Mutating a nanobody against a DUF4387 domain protein

How does a binder grip a surface with few large side chains to hold? The target is a DUF4387 domain-containing protein from Actinomycetota, and the site combines short stretches of helix with loops, offering alanines, prolines, exposed backbone and scattered polar groups. A binder must cover the nonpolar patches while compensating any polar group it shields from water.

The target sequence is: METLRDLAKTLRSKNCDPFNTTFDVFFDDPHTYRRVKESGAINAADIAAMYGIQPDQVLGIYFLDGAMAFKVTIVKDIPSSDPDCKDVFGAHQHLQLSNVPIPERSCQ

The starting nanobody is: QVQLQESGGGLVQAGGSLRLSCAASGSSISNYIATWYRQAPGKQREWVATMYVGGRTYYASSVEGRFTLSRDNAKNTVYLQMNSLKPEDTAVYYCNLFGRGGDYWGQGTQVTVSS

Modelled complex:
């Protein structure tokens, strides 16, 4: 099954503050964007599970149809200022999200 | 950290049924996206079915209507019920859990469907 990495044009992460990370995912094909949006694979329960947080710690999921993009903001499990943080800028935190499997669009 | 053990494979005649089990230890299956893959000799690994954390399930077109993916949280086990089996279903079946820590794989279980 294809993953978000296989389908997206660009995946980025950045720290919004010491406690939050935002993932930005961009597509260059409207059919691929709609497949991802309509799949239901991008949701609070699955994102929380892959990051080891609670669903209410997924602070927002926003699909921006005009930009063919979506944004996800989560509470970090290790603040960027923590000495144990392996990625101070949060640039690699999207690796888990990028590996999420995306089903093909199902017909009614 | 997470260890998986598949079981329930075997030899079955065409039209028969098998239930594969994927028993997990080290973490609760309720926190993972569960996927079955299969691989026949000399072929690429093929996606079979996926269950998301909330319970939504998806099937490859070759198995839809014949296979059912389910889980039992109390037994920490994922199941693949395979009905109306065909010789083309002959393969080693692999369980995968995806979540925190990445992908975890079992060793595989052989399914052989005779005509």

All structures and binding effects described here are computed predictions, and none is an experimental result. Residues are numbered sequentially along each chain, without an antibody numbering scheme. Each candidate mutates the best design so far, initially the starting nanobody, and is compared with it.

We begin with Y58F in CDR2, where Tyr58 lies against the target's Pro103 and hydrogen bonds to the backbone of its Ser39. The interaction is predicted to be essentially unaffected, and the starting design stays. Phe58 keeps the proline contact but loses the hydrogen bond, while the nanobody's Arg56 gains one to Ser39. The hydroxyl seems dispensable, perhaps because a neighbor can take over.

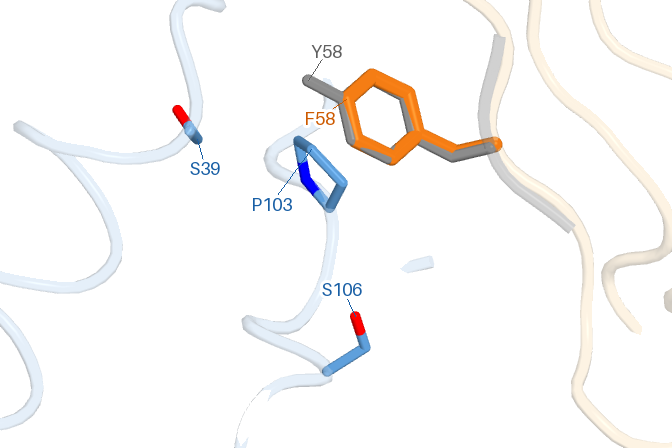
Y58F near the target's Ser39 and Pro103, with the old side chain in gray, the new one in orange and target residues in blue. Each close-up shows one of several predicted models, with close polar atoms joined by dashes; the description keeps to bonds found in a majority of the models.

The next candidate pairs Y58I, at the same tyrosine, with I33F in CDR1, where Ile33 rests on the target's Asp46 and Pro101. Predicted affinity decreases sharply, and the pair is dropped. The complex cannot be modelled reliably, so there are no new contacts to read. A bulky ring at 33 or a branch close to the backbone at 58 could be responsible.

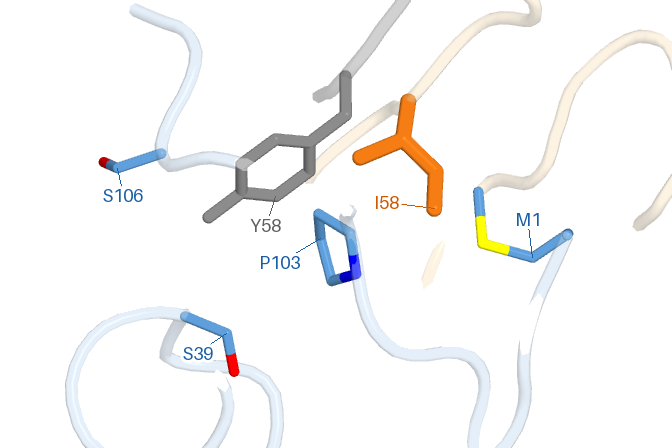
Y58I beside the target's Ser39, Pro103 and Ser106.

Now I33S shrinks that isoleucine, and R56Q replaces a CDR2 arginine that touches the target's Gly40, hydrogen bonds to its backbone and forms a salt bridge with Asp46. The modelled complex appears far less stable than the best design so far. Its geometry is uncertain, and the loss of nonpolar surface cannot be separated from the loss of charge.

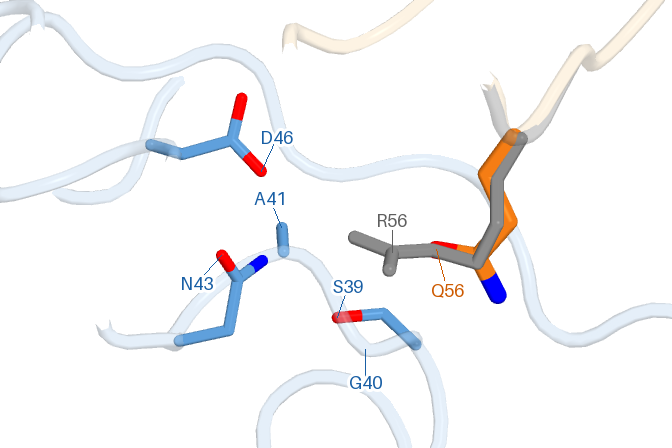
R56Q, laid onto the earlier design's pose, near the target's Ser39, Gly40 and Asp46.

Y58K puts a charge in place of the ring at the target's Pro103. It comes with R100Q in CDR3, where Arg100 contacts the target's Gly52 and pairs with its Asp77. The predicted interaction suffers badly, and no dependable binding arrangement emerges. Lysine may cover the proline poorly, and glutamine cannot form a salt bridge, but either mutation could dominate.

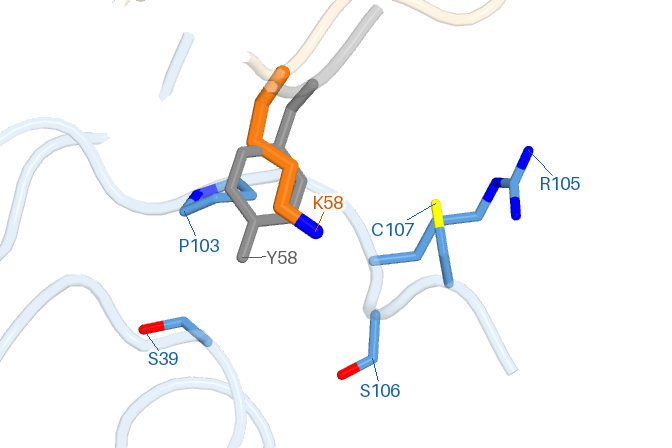
Y58K near the target's Ser39, Pro103 and Arg105.

Staying in CDR3, we combine F98Y and G102V. Phe98 nestles among the target's Met50, Asn99, Val100 and Pro101, whereas Gly102 only grazes its Gln96. As a result of the pair, predicted affinity decreases. Without a trustworthy structure, we can only suspect a hydroxyl in largely nonpolar surroundings or a valine that hinders the loop.

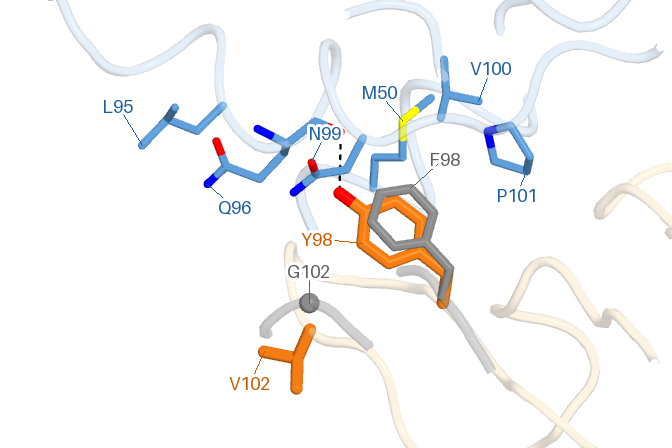
F98Y and G102V, with the target's Met50, Gln96, Val100 and Pro101.

T50A and Y52S both trim CDR2. Thr50 hardly reaches the target's Met1, but Tyr52 spans its Ala41, Asp46, Pro101 and Pro103 and hydrogen bonds to the Pro101 backbone. Carrying both, the complex is predicted to be much less stable, and its arrangement is unresolved. Losing the well-connected tyrosine is the likelier cause, though the pair does not isolate it.

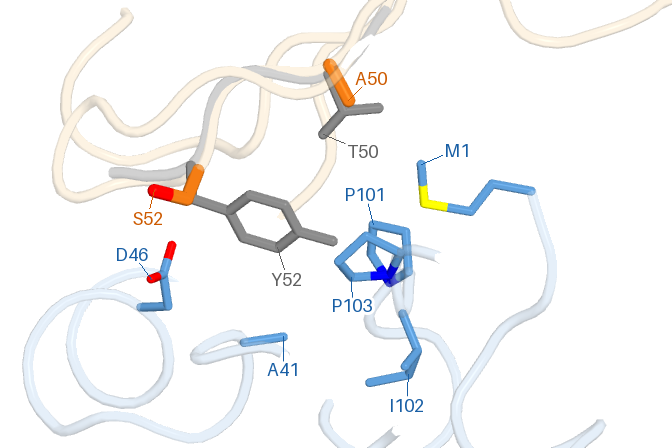
Y52S and T50A, laid onto the earlier design's pose, near the target's Met1, Asp46, Pro101 and Pro103.

G54A adds a methyl group to a CDR2 glycine that just brushes the target's Asp46. The predicted interaction benefits greatly, and this becomes the best design so far. The backbone of Ala54 now hydrogen bonds to Asp46, and the neighboring Val53 reaches the target's Ala49. Meanwhile, Ile33 leaves Asp46, and Arg56 gives up its salt bridge and its hydrogen bond to Gly40. Alanine permits fewer backbone shapes than glycine, so it may steady the loop with its backbone facing the aspartate.

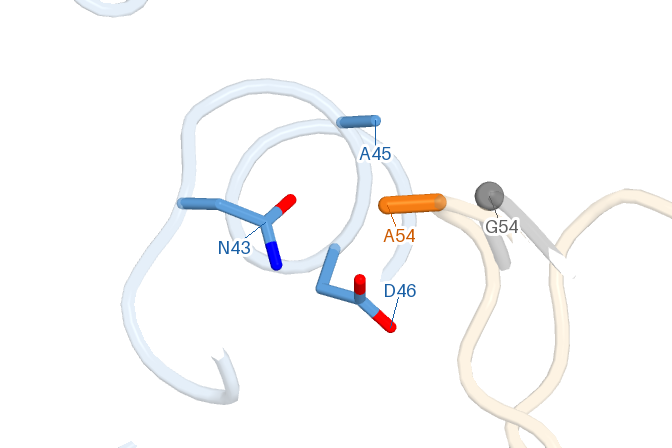
G54A beside the target's Asn43, Ala45 and Asp46.

With Ala54 carried forward, we try N31R and G99N. Asn31, in CDR1, makes only glancing contact with the target's Ala49, and in the starting design Gly99 of CDR3 hydrogen bonds through its backbone to the target's Gln96. Predicted affinity falls steeply. No credible structure shows why, although a side chain at 99 might disturb the loop's shape.

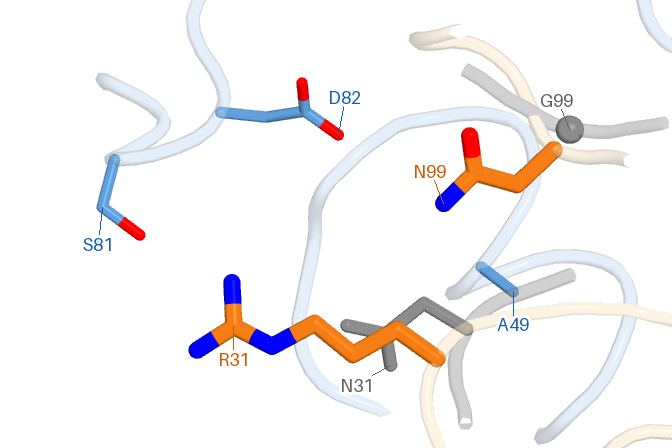
G99N and N31R, with the target's Ala49, Ser81 and Asp82.

I33Y alone enlarges the isoleucine, which now rests only on the target's Pro101. The modelled complex appears far less stable than the best design so far. Tyr33 keeps Pro101 and reaches the target's Asp46 and Met50, and Arg100 picks up its Tyr51. However, the nanobody's Phe98 loses Val100 and Pro101, and its Val53 loses Ala45. The ring seems to gain its contacts by displacing its neighbors, which is why a mutation must be judged across the whole interface.

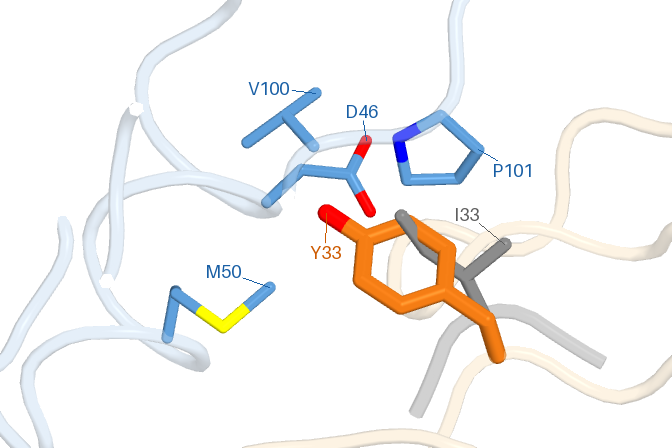
I33Y among the target's Asp46, Met50, Val100 and Pro101.

G102L returns to the CDR3 glycine that skims the target's Gln96. The interaction is predicted to suffer severely, leaving no reliable placement for the nanobody. So faint a contact does not explain the result. The loop may need glycine's flexibility or small size, which would also fit the earlier valine candidate.

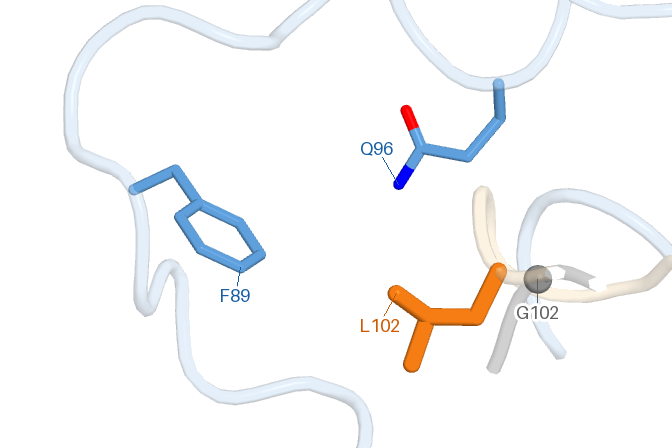
G102L near the target's Phe89 and Gln96.

F98W and G101L enlarge other CDR3 residues. Phe98 at this stage touches the target's Gln96, Asn99, Val100 and Pro101, and Gly101 lies at the fringe of Gln96. Computed affinity decreases greatly, and the binding geometry is unclear. Tryptophan may overfill the space, or leucine may distort the loop.

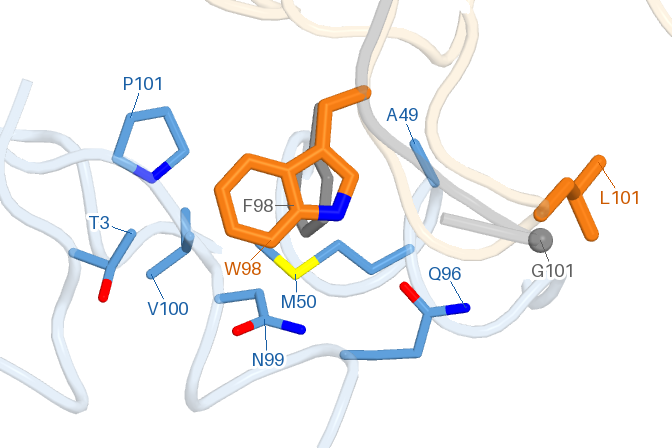
F98W and G101L, laid onto the earlier design's pose, near the target's Met50, Gln96, Val100 and Pro101.

Next comes R56Q on its own. In the Ala54 design, Arg56 lies against the target's Gly40 and hydrogen bonds to the backbone of its Ser39. The modelled complex appears more stable, and Gln56 joins Ala54 in the best design so far. Glutamine hydrogen bonds to the Gly40 backbone and touches the target's Cys107. The nanobody's Tyr58 gains the target's Ser106 and Cys107, and its Glu64 forms a salt bridge with Arg105. With the Asp46 salt bridge already gone, a neutral amide may bind backbone at a lower cost in shed water. This casts suspicion on I33S in the earlier pair, though Arg56 still had its salt bridge then.

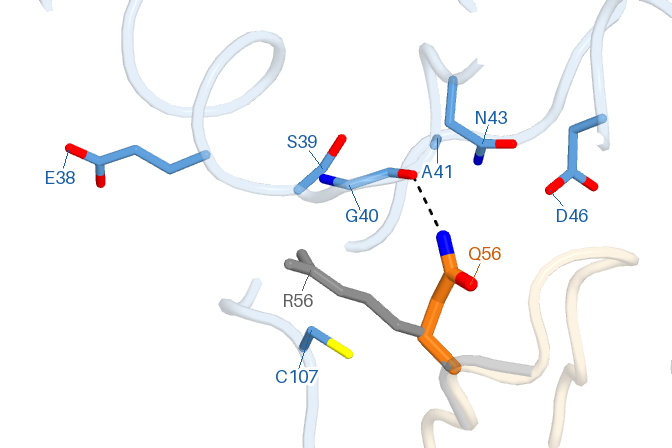
R56Q near the target's Ser39, Gly40 and Cys107.

On this new background, R100S removes the arginine that leans on the target's Gly52, and G102L again replaces the glycine near its Gln96. The predicted interaction suffers heavily, with no dependable structure. Since G102L was already very damaging alone, this candidate says little about position 100.

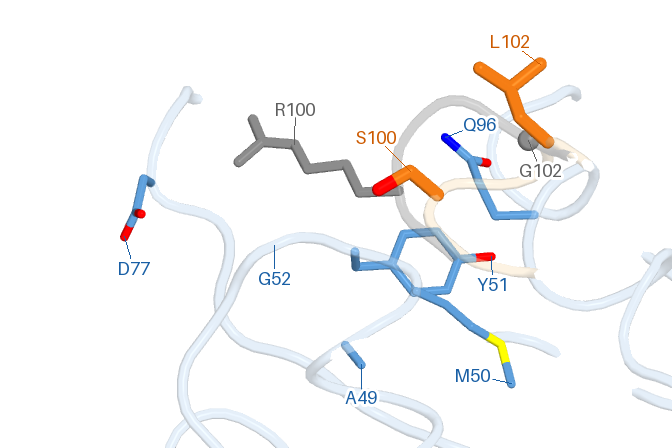
R100S and G102L, with the target's Gly52, Asp77 and Gln96.

I33F, now unaccompanied, places a ring where isoleucine meets the target's Pro101. Predicted affinity drops sharply. There are no trustworthy contacts to inspect, but phenylalanine fares poorly just as tyrosine did, pointing to the ring's bulk or shape more than to the hydroxyl.

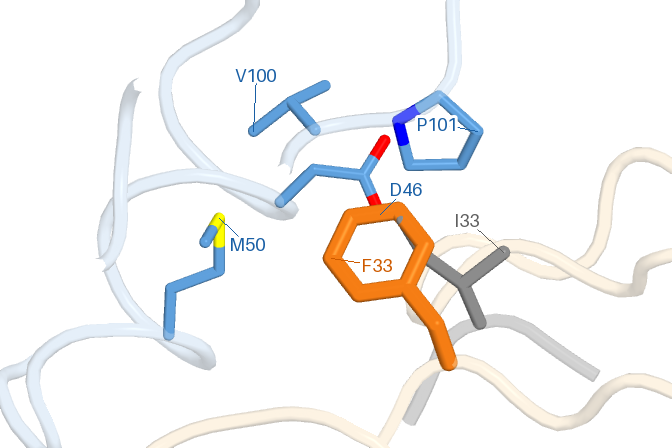
I33F among the target's Asp46, Met50 and Pro101.

Q56N and Y58L make neighboring CDR2 side chains smaller. Gln56 hydrogen bonds to the target's Gly40 backbone and touches its Cys107, while Tyr58 hydrogen bonds to the Ser39 backbone and contacts Pro103, Ser106 and Cys107. Carrying the pair, the complex is predicted to be more stable, and it becomes the best design so far. Asn56 lies against Gly40 and hydrogen bonds to the backbone of both Ser39 and Gly40, and Leu58 covers Ser39 and Pro103. In the framework, Tyr37 gains the target's Met1 and Trp47 gains its Pro103. Tyr52 loses its nonpolar contacts with the prolines, and Glu64 loses a hydrogen bond to the target's Gln108. Smaller side chains may let this face settle closer, but neither mutation can be credited separately.

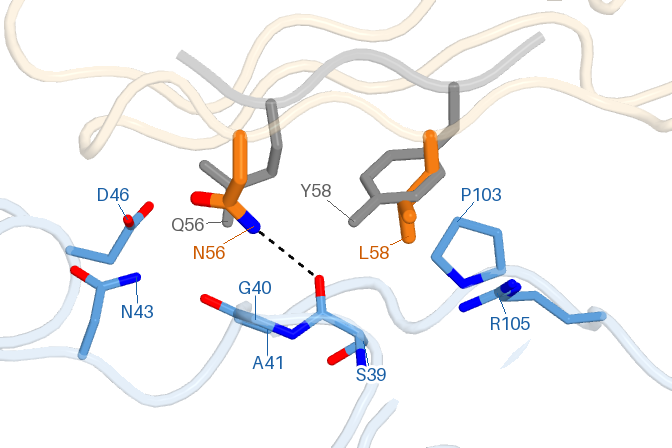
Y58L and Q56N near the target's Ser39, Gly40 and Pro103.

Y52E replaces the tyrosine that still touches the target's Ala41 and Asp46 and hydrogen bonds to its Pro101 backbone. The predicted interaction suffers greatly, and the complex cannot be modelled with confidence. Glutamate would bring a negative charge close to Asp46. Like the earlier serine, it also lacks the ring and the hydroxyl's reach, which may be the shared problem.

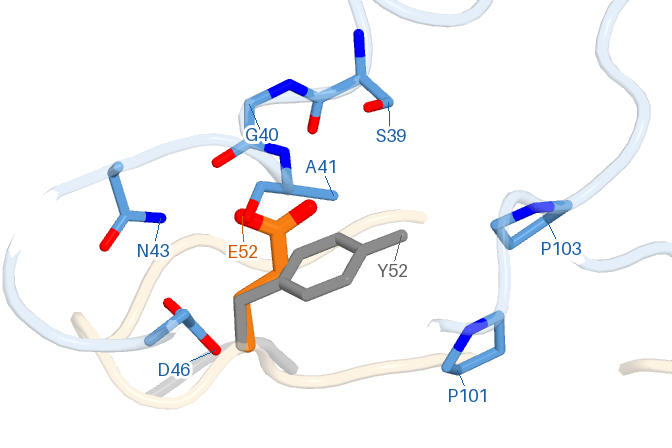
Y52E, laid onto the earlier design's pose, near the target's Ala41, Asp46 and Pro101.

The best design overall carries G54A, R56N and Y58L, all in CDR2. It is predicted to bind far better than the starting nanobody, and its interface is modelled with confidence.

Its sequence is: QVQLQESGGGLVQAGGSLRLSCAASGSSISNYIATWYRQAPGKQREWVATMYVAGNTLYASSVEGRFTLSRDNAKNTVYLQMNSLKPEDTAVYYCNLFGRGGDYWGQGTQVTVSS

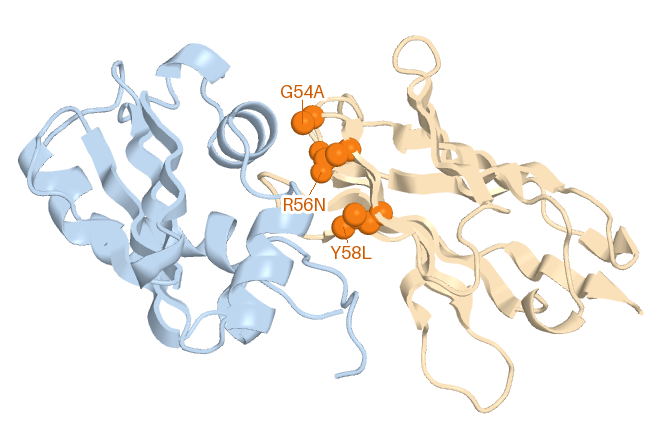
The final complex, with the target in pale blue, the nanobody in pale orange and the side chains that differ from the start as orange spheres.

For this target, the predictions favor a compact CDR2 with well-placed hydrogen bonds. The target's Asp46 is met by the backbone of Val53 and Ala54, with alanine preferred to glycine. Once Ala54 is present, a neutral amide at 56 suits the target's backbone at Ser39 and Gly40. Position 58 does well with a nonpolar side chain against Pro103, namely leucine when paired with Asn56, and the framework's Tyr37 and Trp47 cover the target's Met1.

Around the target's Pro101, the predictions favor keeping the nanobody's aliphatic Ile33, hydrogen-bonding Tyr52 and aromatic Phe98, although Phe98, like Arg100, was changed only alongside other mutations. They argue against rings at 33, an acid at 52 and bulk at 102, and more tentatively against replacing the other CDR3 glycines.